# Editing a nanobody against a bifunctional nuclease

The target was the bifunctional nuclease from *Hoylesella shahii*.

Target sequence: MKSKIRLVFNNVAEIVGEERLGLLSLTDEEQTMELLIPCEREIKEQLTLRLKSRTVTSTLLPEVLWQMVLANTDANFEIIIDDIVDSQYRVLLYNTLTLQPTKLRASDAVLLSIIGNIPIYVETSLMARQATPFKKNSMGASLPINVLDDKLIEEALAKAIKHENYELASRINEEIKRRKDKLK

Starting nanobody sequence: DVQLVESGGGLVQPGGSLRLSCAASGFTISTYSMSWFRQAPGKEREFIGAIILIGGFTYYAVSEKGRFTISRDNSKNTLYLQMNSLRPEDTAVYYCAALPRLWPGGSPDSVPYWGQGTLVTVSS

Folding the sequences together gives this model.
Amino acid sequence: MKSKIRLVFNNVAEIVGEERLGLLSLTDEEQTMELLIPCEREIKEQLTLRLKSRTVTSTLLPEVLWQMVLANTDANFEIIIDDIVDSQYRVLLYNTLTLQPTKLRASDAVLLSIIGNIPIYVETSLMARQATPFKKNSMGASLPINVLDDKLIEEALAKAIKHENYELASRINEEIKRRKDKLK
Amino acid sequence: DVQLVESGGGLVQPGGSLRLSCAASGFTISTYSMSWFRQAPGKEREFIGAIILIGGFTYYAVSEKGRFTISRDNSKNTLYLQMNSLRPEDTAVYYCAALPRLWPGGSPDSVPYWGQGTLVTVSS
Repeated sequence: MKSKIRLVFNNVAEIVGEERLGLLSLTDEEQTMELLIPCEREIKEQLTLRLKSRTVTSTLLPEVLWQMVLANTDANFEIIIDDIVDSQYRVLLYNTLTLQPTKLRASDAVLLSIIGNIPIYVETSLMARQATPFKKNSMGASLPINVLDDKLIEEALAKAIKHENYELASRINEEIKRRKDKLK
Repeated sequence: DVQLVESGGGLVQPGGSLRLSCAASGFTISTYSMSWFRQAPGKEREFIGAIILIGGFTYYAVSEKGRFTISRDNSKNTLYLQMNSLRPEDTAVYYCAALPRLWPGGSPDSVPYWGQGTLVTVSS
């Protein structure tokens, strides 16, 4: 097994301009690098629910099944993200006693990690290729300006000004002006 | 080692269609976010669209939405750009780009791998 880096769940982030998807943000323990895992809306909602309250979810099916697993073994479990196959992260849940891996979806693995307090890791070389510098208080991932529709581009402008990012605001204004010129 | 080679450019009349291909070698395209950019004479390189590494979702510049379609064939390690309803304003050199991360990036400066480009001329 190659070296691995411990990940810490940070937050569920938004993709500006895309409501069908969420982003699960995981960082290294030092909070210098961030690995983003796309997830469908349903997983985003399930994670958000657990971040608000664990007592509300204690009788939901994932929690109940996990408690049944714990009641029937003394094993510890680890989750490892070790590859990308067919445009998806390959994620393995290991029983540390038997070393038997179980494959699961990355978004489900993050959810299970939260539910079961299961440590989650990424292979070092994969982290090096996929992670980006982590910035606290980021409002999520940014898309190219010319992808944003008229409503979203105005919202992006207001946000850039609020954060005093005047270079970004200028570029957004250029795109808005370009769109208005095409209407003549 | 890593190479992107665009093809399929040429002269086409307004209203016509072209399909551009981007053959990748030295890496597997399913492990990269793949995108198309173009650069018209005298203008900066502009983002057209991308297919995101994880999940395979596609995003397009607003001005190209509905006319251009990005797809890929992992078995041929090839990215495609289908361009329909072409206009003279679409005349540009079209570039394939690869980014080993989830996000294609909005800035050309963040892209580590570019193809040589293929010229598309839309003229009557």

All structures and binding effects described here were computed, not measured.

## 1. L53->W and I54->D

The first candidate changed two CDR2 residues of the binder: L53, which touched target I84 and hydrogen-bonded through its backbone to S87, and I54, which lay against target P38, I84 and Y89. Predicted affinity decreased sharply, and no reliable binding pose emerged. Burying a charge or crowding the site with tryptophan could each have been responsible.

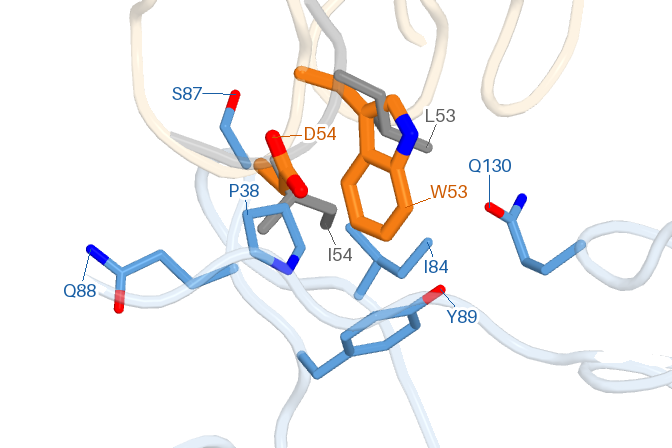
L53->W and I54->D overlaid on the parent pose near target P38, I84, S87 and Y89, with old side chains gray, new ones orange and target residues blue. Throughout, dashed lines are the polar contacts of just the one model drawn; only those that persist from model to model count as bonds in the text.

## 2. G55->E

Binder G55 shared a backbone hydrogen bond with target S87. Glutamate here was predicted to weaken binding. The nanobody docked differently, with E55 contacting target L143, P144 and I145 and forming a salt bridge with R171. The original arrangement may have accommodated a side chain poorly.

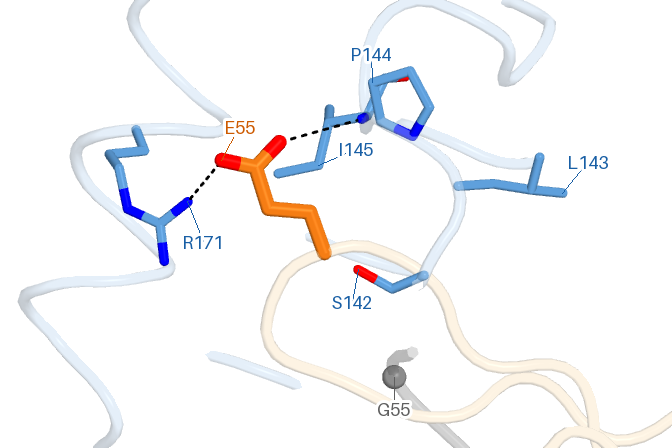
G55->E near target L143, P144, I145 and R171, with the parent overlaid on the new pose.

## 3. W103->Y

In the binder's CDR3, W103 rested against target I15, A141 and L143. With tyrosine, predicted affinity was essentially unchanged, and the parent sequence stayed. Y103 only grazed target S142, so the contacts did not explain why the edit was tolerated.

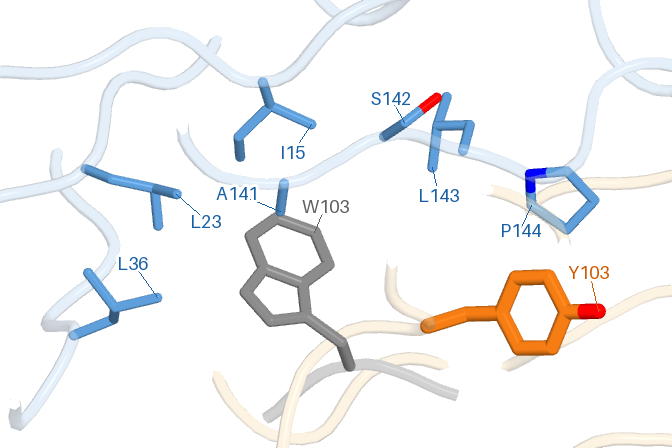
W103->Y among target I15, A141, S142 and L143.

## 4. Y59->D

Binder Y59, in CDR2, lay across target E18, L143 and V147. Aspartate was expected to hurt binding badly. No dependable pose was found, but the edit probably both removed hydrophobic contact and brought a negative charge near target E18.

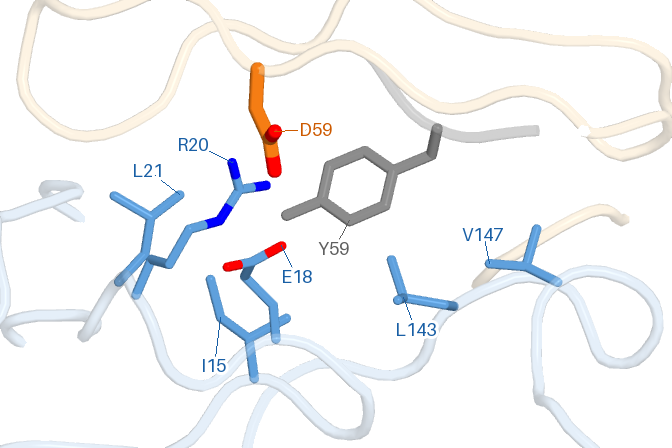
Y59->D overlaid on the parent pose beside target E18, L143 and V147.

## 5. F57->Y

This edit added a hydroxyl to binder F57, a CDR2 residue touching target L21. The candidate was predicted to bind more tightly and became the parent sequence. Y57 reached target R20 as well as L21, suggesting that a ring with a polar tip suited this mix of charged and hydrophobic neighbors.

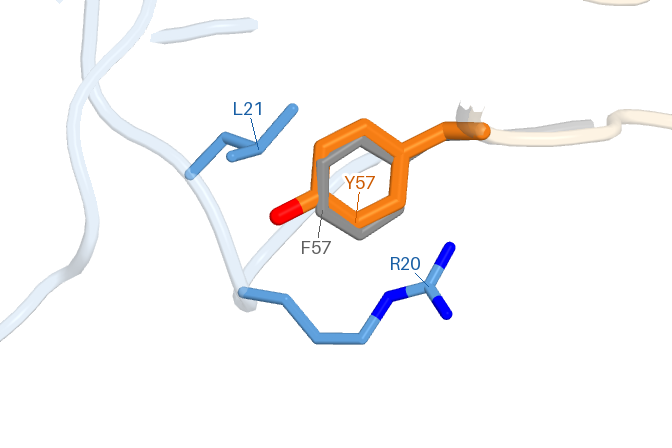
F57->Y beside target R20 and L21.

## 6. W103->S

Serine replaced binder W103, which at this stage contacted target I15 and L143. Predicted affinity decreased, so tryptophan stayed. S103 merely brushed target S142 and P144. Since tyrosine had been tolerated, the loss of aromatic bulk was a plausible cause.

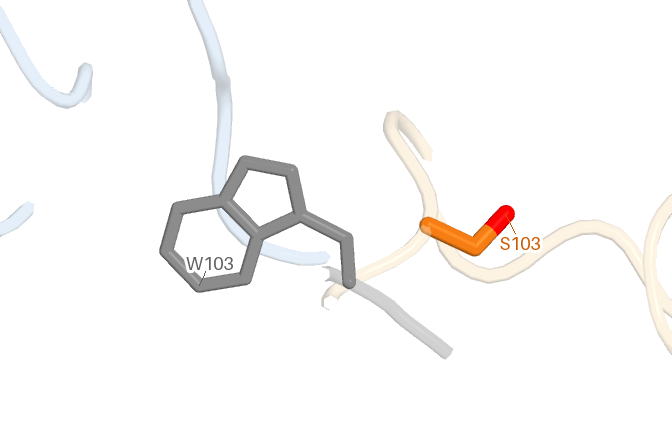
W103->S, with the parent overlaid on the new pose.

## 7. I54->L

Binder I54, now against target P38, Q88 and Y89, was exchanged for its isomer. The edit was predicted to strengthen binding and was carried forward.

L54 kept target P38 but otherwise met L21, C39 and E40. In CDR1, binder T31 gained contact with target I84 and hydrogen bonding to R129, while binder L53 let go of target I84 and S87. Leucine branches farther from the backbone than isoleucine, which may have let both loops settle differently.

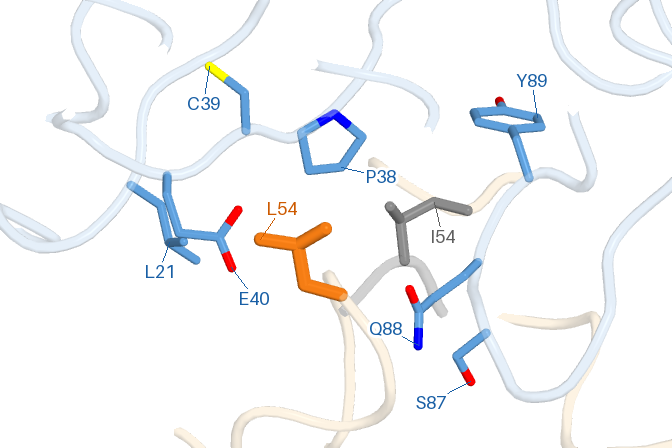
I54->L among target L21, P38, C39, E40, Q88 and Y89.

## 8. G55->N

Asparagine took the place of binder G55, still backbone-bonded to target S87. This candidate was predicted to bind far more weakly and was set aside. N55 lost that bond and only skimmed target Q88, while binder S30 and T31 lost hydrogen bonds to target S87 and R129, respectively. Glycine adopts backbone shapes that most residues cannot, and this loop may have relied on that freedom.

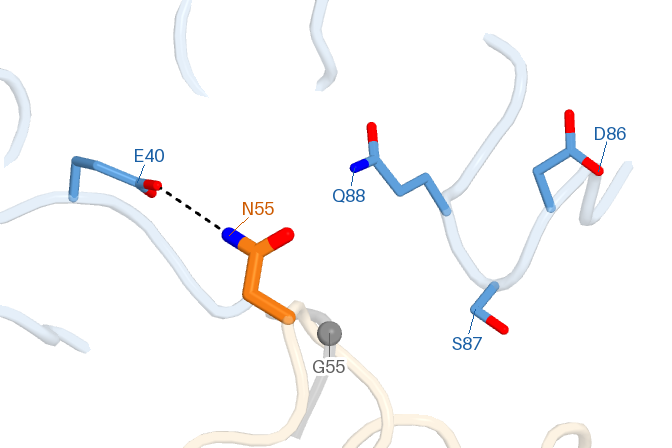
G55->N near target D86, S87 and Q88.

## 9. L53->M and Y57->W

In the parent sequence, binder L53 touched target L21 and P38, and binder Y57 touched target R20 and L21. Changing both brought a large decrease in predicted affinity, and neither edit was kept. The pose shifted: W57 retained the same partners, M53 scarcely reached target L36 and P38, and CDR1 lost hydrogen bonds. The larger ring or the more flexible methionine might have unseated the loops.

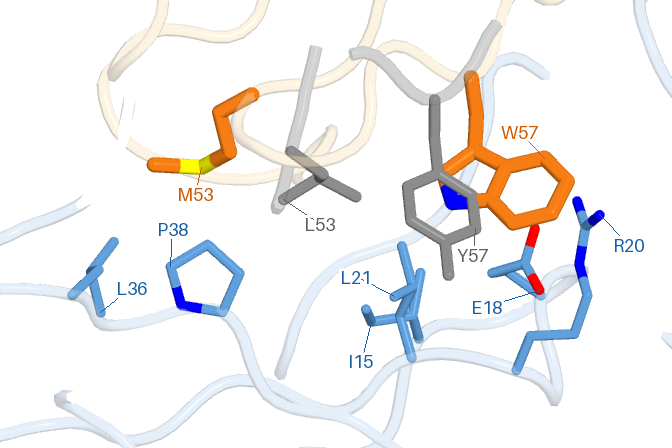
L53->M and Y57->W near target R20, L21, L36 and P38.

## 10. G55->N and Y59->L

This candidate altered binder G55, the backbone partner of target S87, and binder Y59, which hydrogen-bonded to target E18 and leaned on L143. The pair was predicted to weaken binding greatly.

N55 preserved the backbone bond this time and added a hydrogen bond to target Q88, whereas L59 contacted only target I15. CDR1 again lost hydrogen bonds, a possible common cause. Because G55->N had fared very poorly alone, the cost of leucine could not be judged.

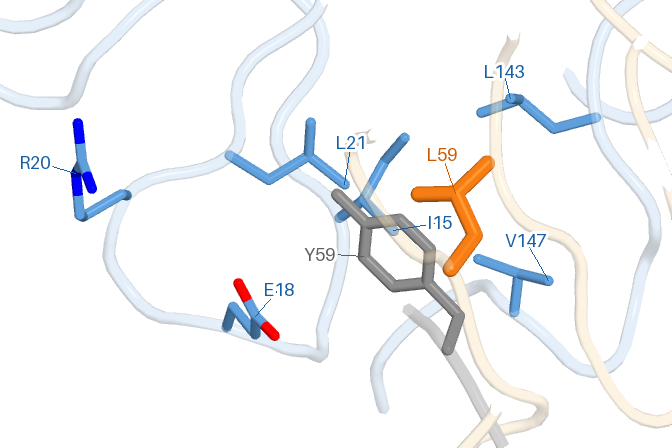
Y59->L near target I15, E18, L143 and V147.

## 11. Y57->K

Lysine replaced the binder ring that lay against target R20 and L21. Predicted affinity decreased steeply, and tyrosine remained. K57 gave up that packing and placed a positive charge close to target R20, and the pose shifted. Repulsion and loss of the ring probably both contributed.

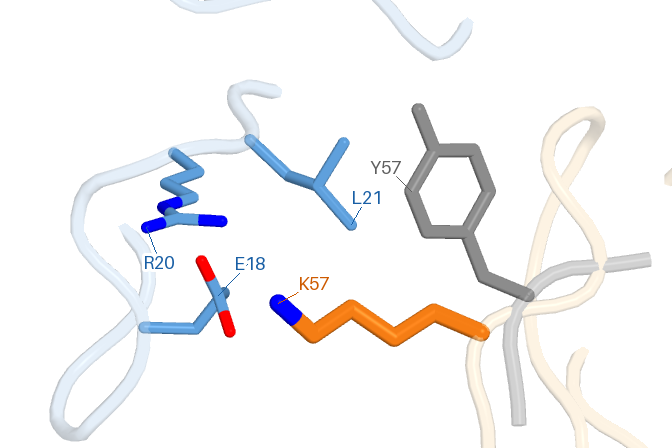
Y57->K beside target E18, R20 and L21.

## 12. R101->Q and G105->F

In CDR3, binder R101 rested on target Q130 and T132, while binder G105 had no consistent partner. Together, the edits were expected to help binding, and this candidate became the parent sequence.

Q101 kept the arginine's contacts and hydrogen-bonded to the backbone of target R129, and F105 covered target L143 and P144. The new bond, the added hydrophobic burial or both apparently outweighed losses elsewhere, including a salt bridge between binder E44 and target R171. Neither edit was tested alone.

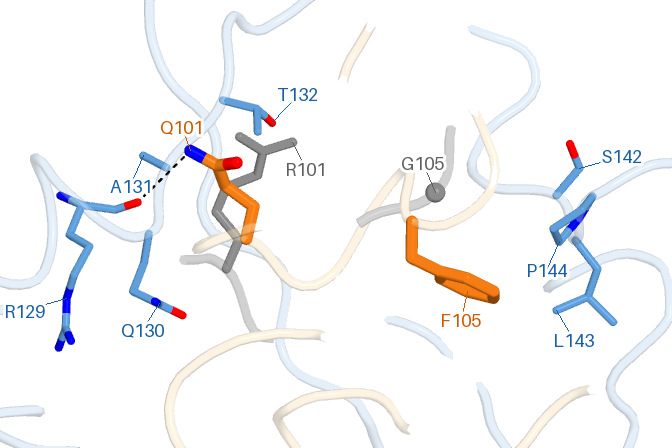
R101->Q and G105->F with target R129, Q130, T132, L143 and P144.

## 13. S30->P and F105->T

Binder S30, in CDR1, made a backbone hydrogen bond to target S87, and binder F105 sat on target L143 and P144. With both replaced, the nanobody was predicted to bind much more weakly. P30 made only glancing contact with target I84 and S87, as did T105 with target P144, and binder Q101 lost its hold on target R129 and Q130. Proline lacks a backbone NH and threonine offers little hydrophobic surface, so either could have mattered.

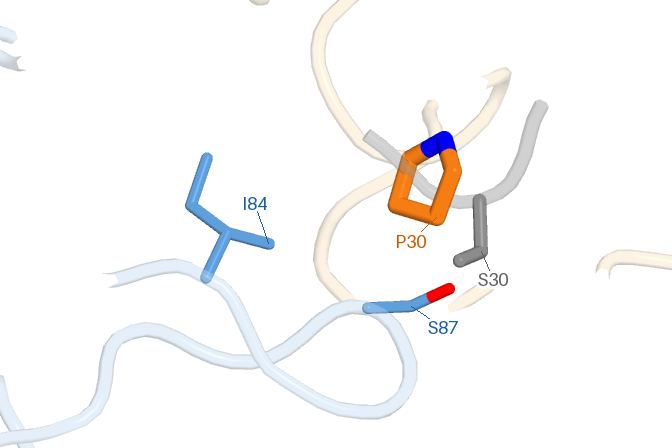
S30->P beside target I84 and S87.

## 14. Y57->E

Next, a negative charge replaced binder Y57 against target R20 and L21. The edit was expected to hurt binding severely, although E57 formed a salt bridge with target R20. Contact with target L21 disappeared, and binder L54 left target Y89. With both charges faring poorly, ring packing seemed more valuable here than charge pairing.

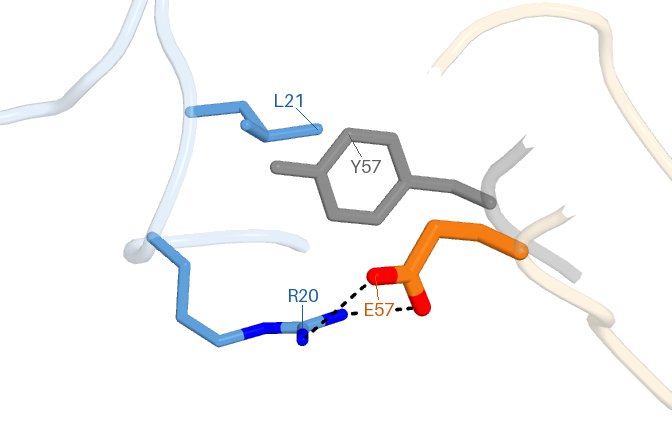
Y57->E beside target R20 and L21.

## 15. T31->V and Y59->K

Binder T31 touched target I84, while binder Y59 hydrogen-bonded to target E18 and covered L143 and V147. Editing both greatly decreased predicted affinity and left no trustworthy pose. Lysine could in principle have paired with target E18, but was perhaps a poor substitute for the ring. An effect of valine could not be excluded.

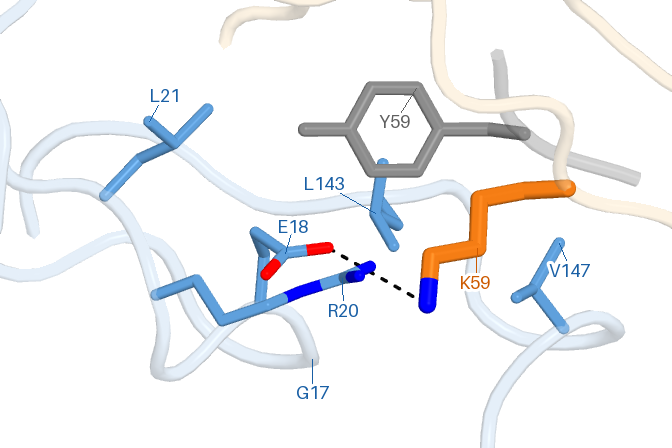
Y59->K overlaid on the parent pose near target E18, L143 and V147.

## 16. W103->A

By now binder W103 contacted target I15, L23, A141 and S142 and hydrogen-bonded to the S142 backbone. Trimming it to alanine was predicted to weaken binding, and the parent sequence stood. A103 made no lasting contact, and binder G55 lost its bond to target S87. Like serine, alanine was probably too small for this site.

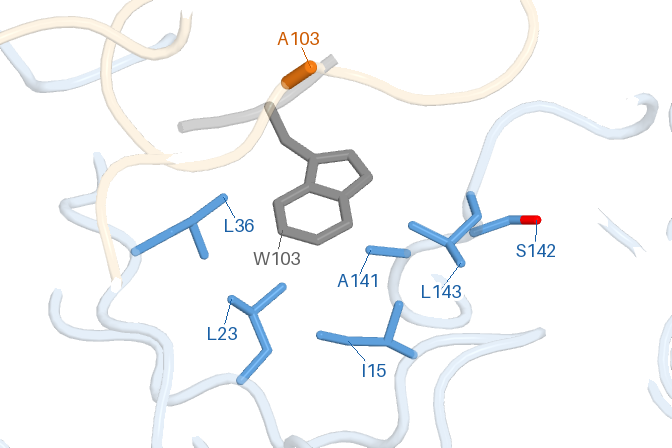
W103->A among target I15, L23, A141 and S142.

## The final design and what the target favors

The best design was candidate 12, carrying I54->L, F57->Y, R101->Q and G105->F. It was predicted to bind far more tightly than the start, with moderate confidence in the modelled interface.

Final sequence: DVQLVESGGGLVQPGGSLRLSCAASGFTISTYSMSWFRQAPGKEREFIGAIILLGGYTYYAVSEKGRFTISRDNSKNTLYLQMNSLRPEDTAVYYCAALPQLWPFGSPDSVPYWGQGTLVTVSS

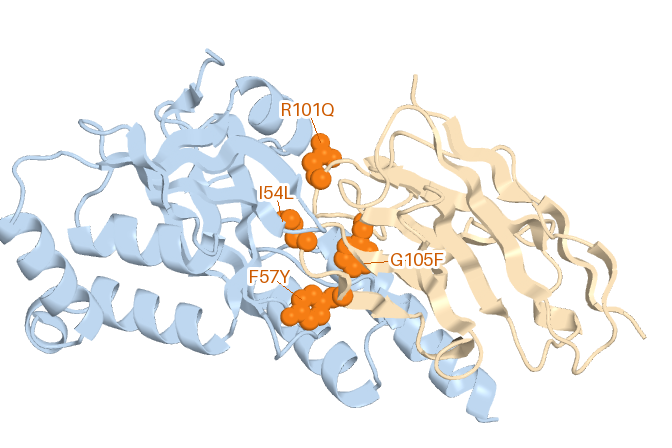
The final complex, with the target pale blue, the binder pale orange and the side chains changed from the start as orange spheres.

In the binder's CDR2, the predictions favored leucine over isoleucine at 54, against target P38, Q88 and Y89, and glycine at 55, beside target S87. They preferred tyrosine both at 57, on target R20 and L21, and at 59, spanning target E18, L143 and V147.

In CDR3, they favored a large aromatic at 103, tryptophan or tyrosine, and the combination of glutamine at 101, bonding to target R129, with phenylalanine at 105, over target L143 and P144. Binder framework residues F47 and V62 also engaged target N146 and V147, and binder R72 bonded to target S87, but these were never varied.

The predictions argued against either charge at binder position 57, aspartate at 59, glutamate or asparagine at 55, and small residues at 103. Edits at 30, 31 and 53 appeared only in unfavorable pairs, so those positions remained unresolved. Overall, the modelled target preferred well-fitted aromatic and hydrophobic side chains backed by hydrogen bonds, and a new salt bridge did not make up for a lost ring.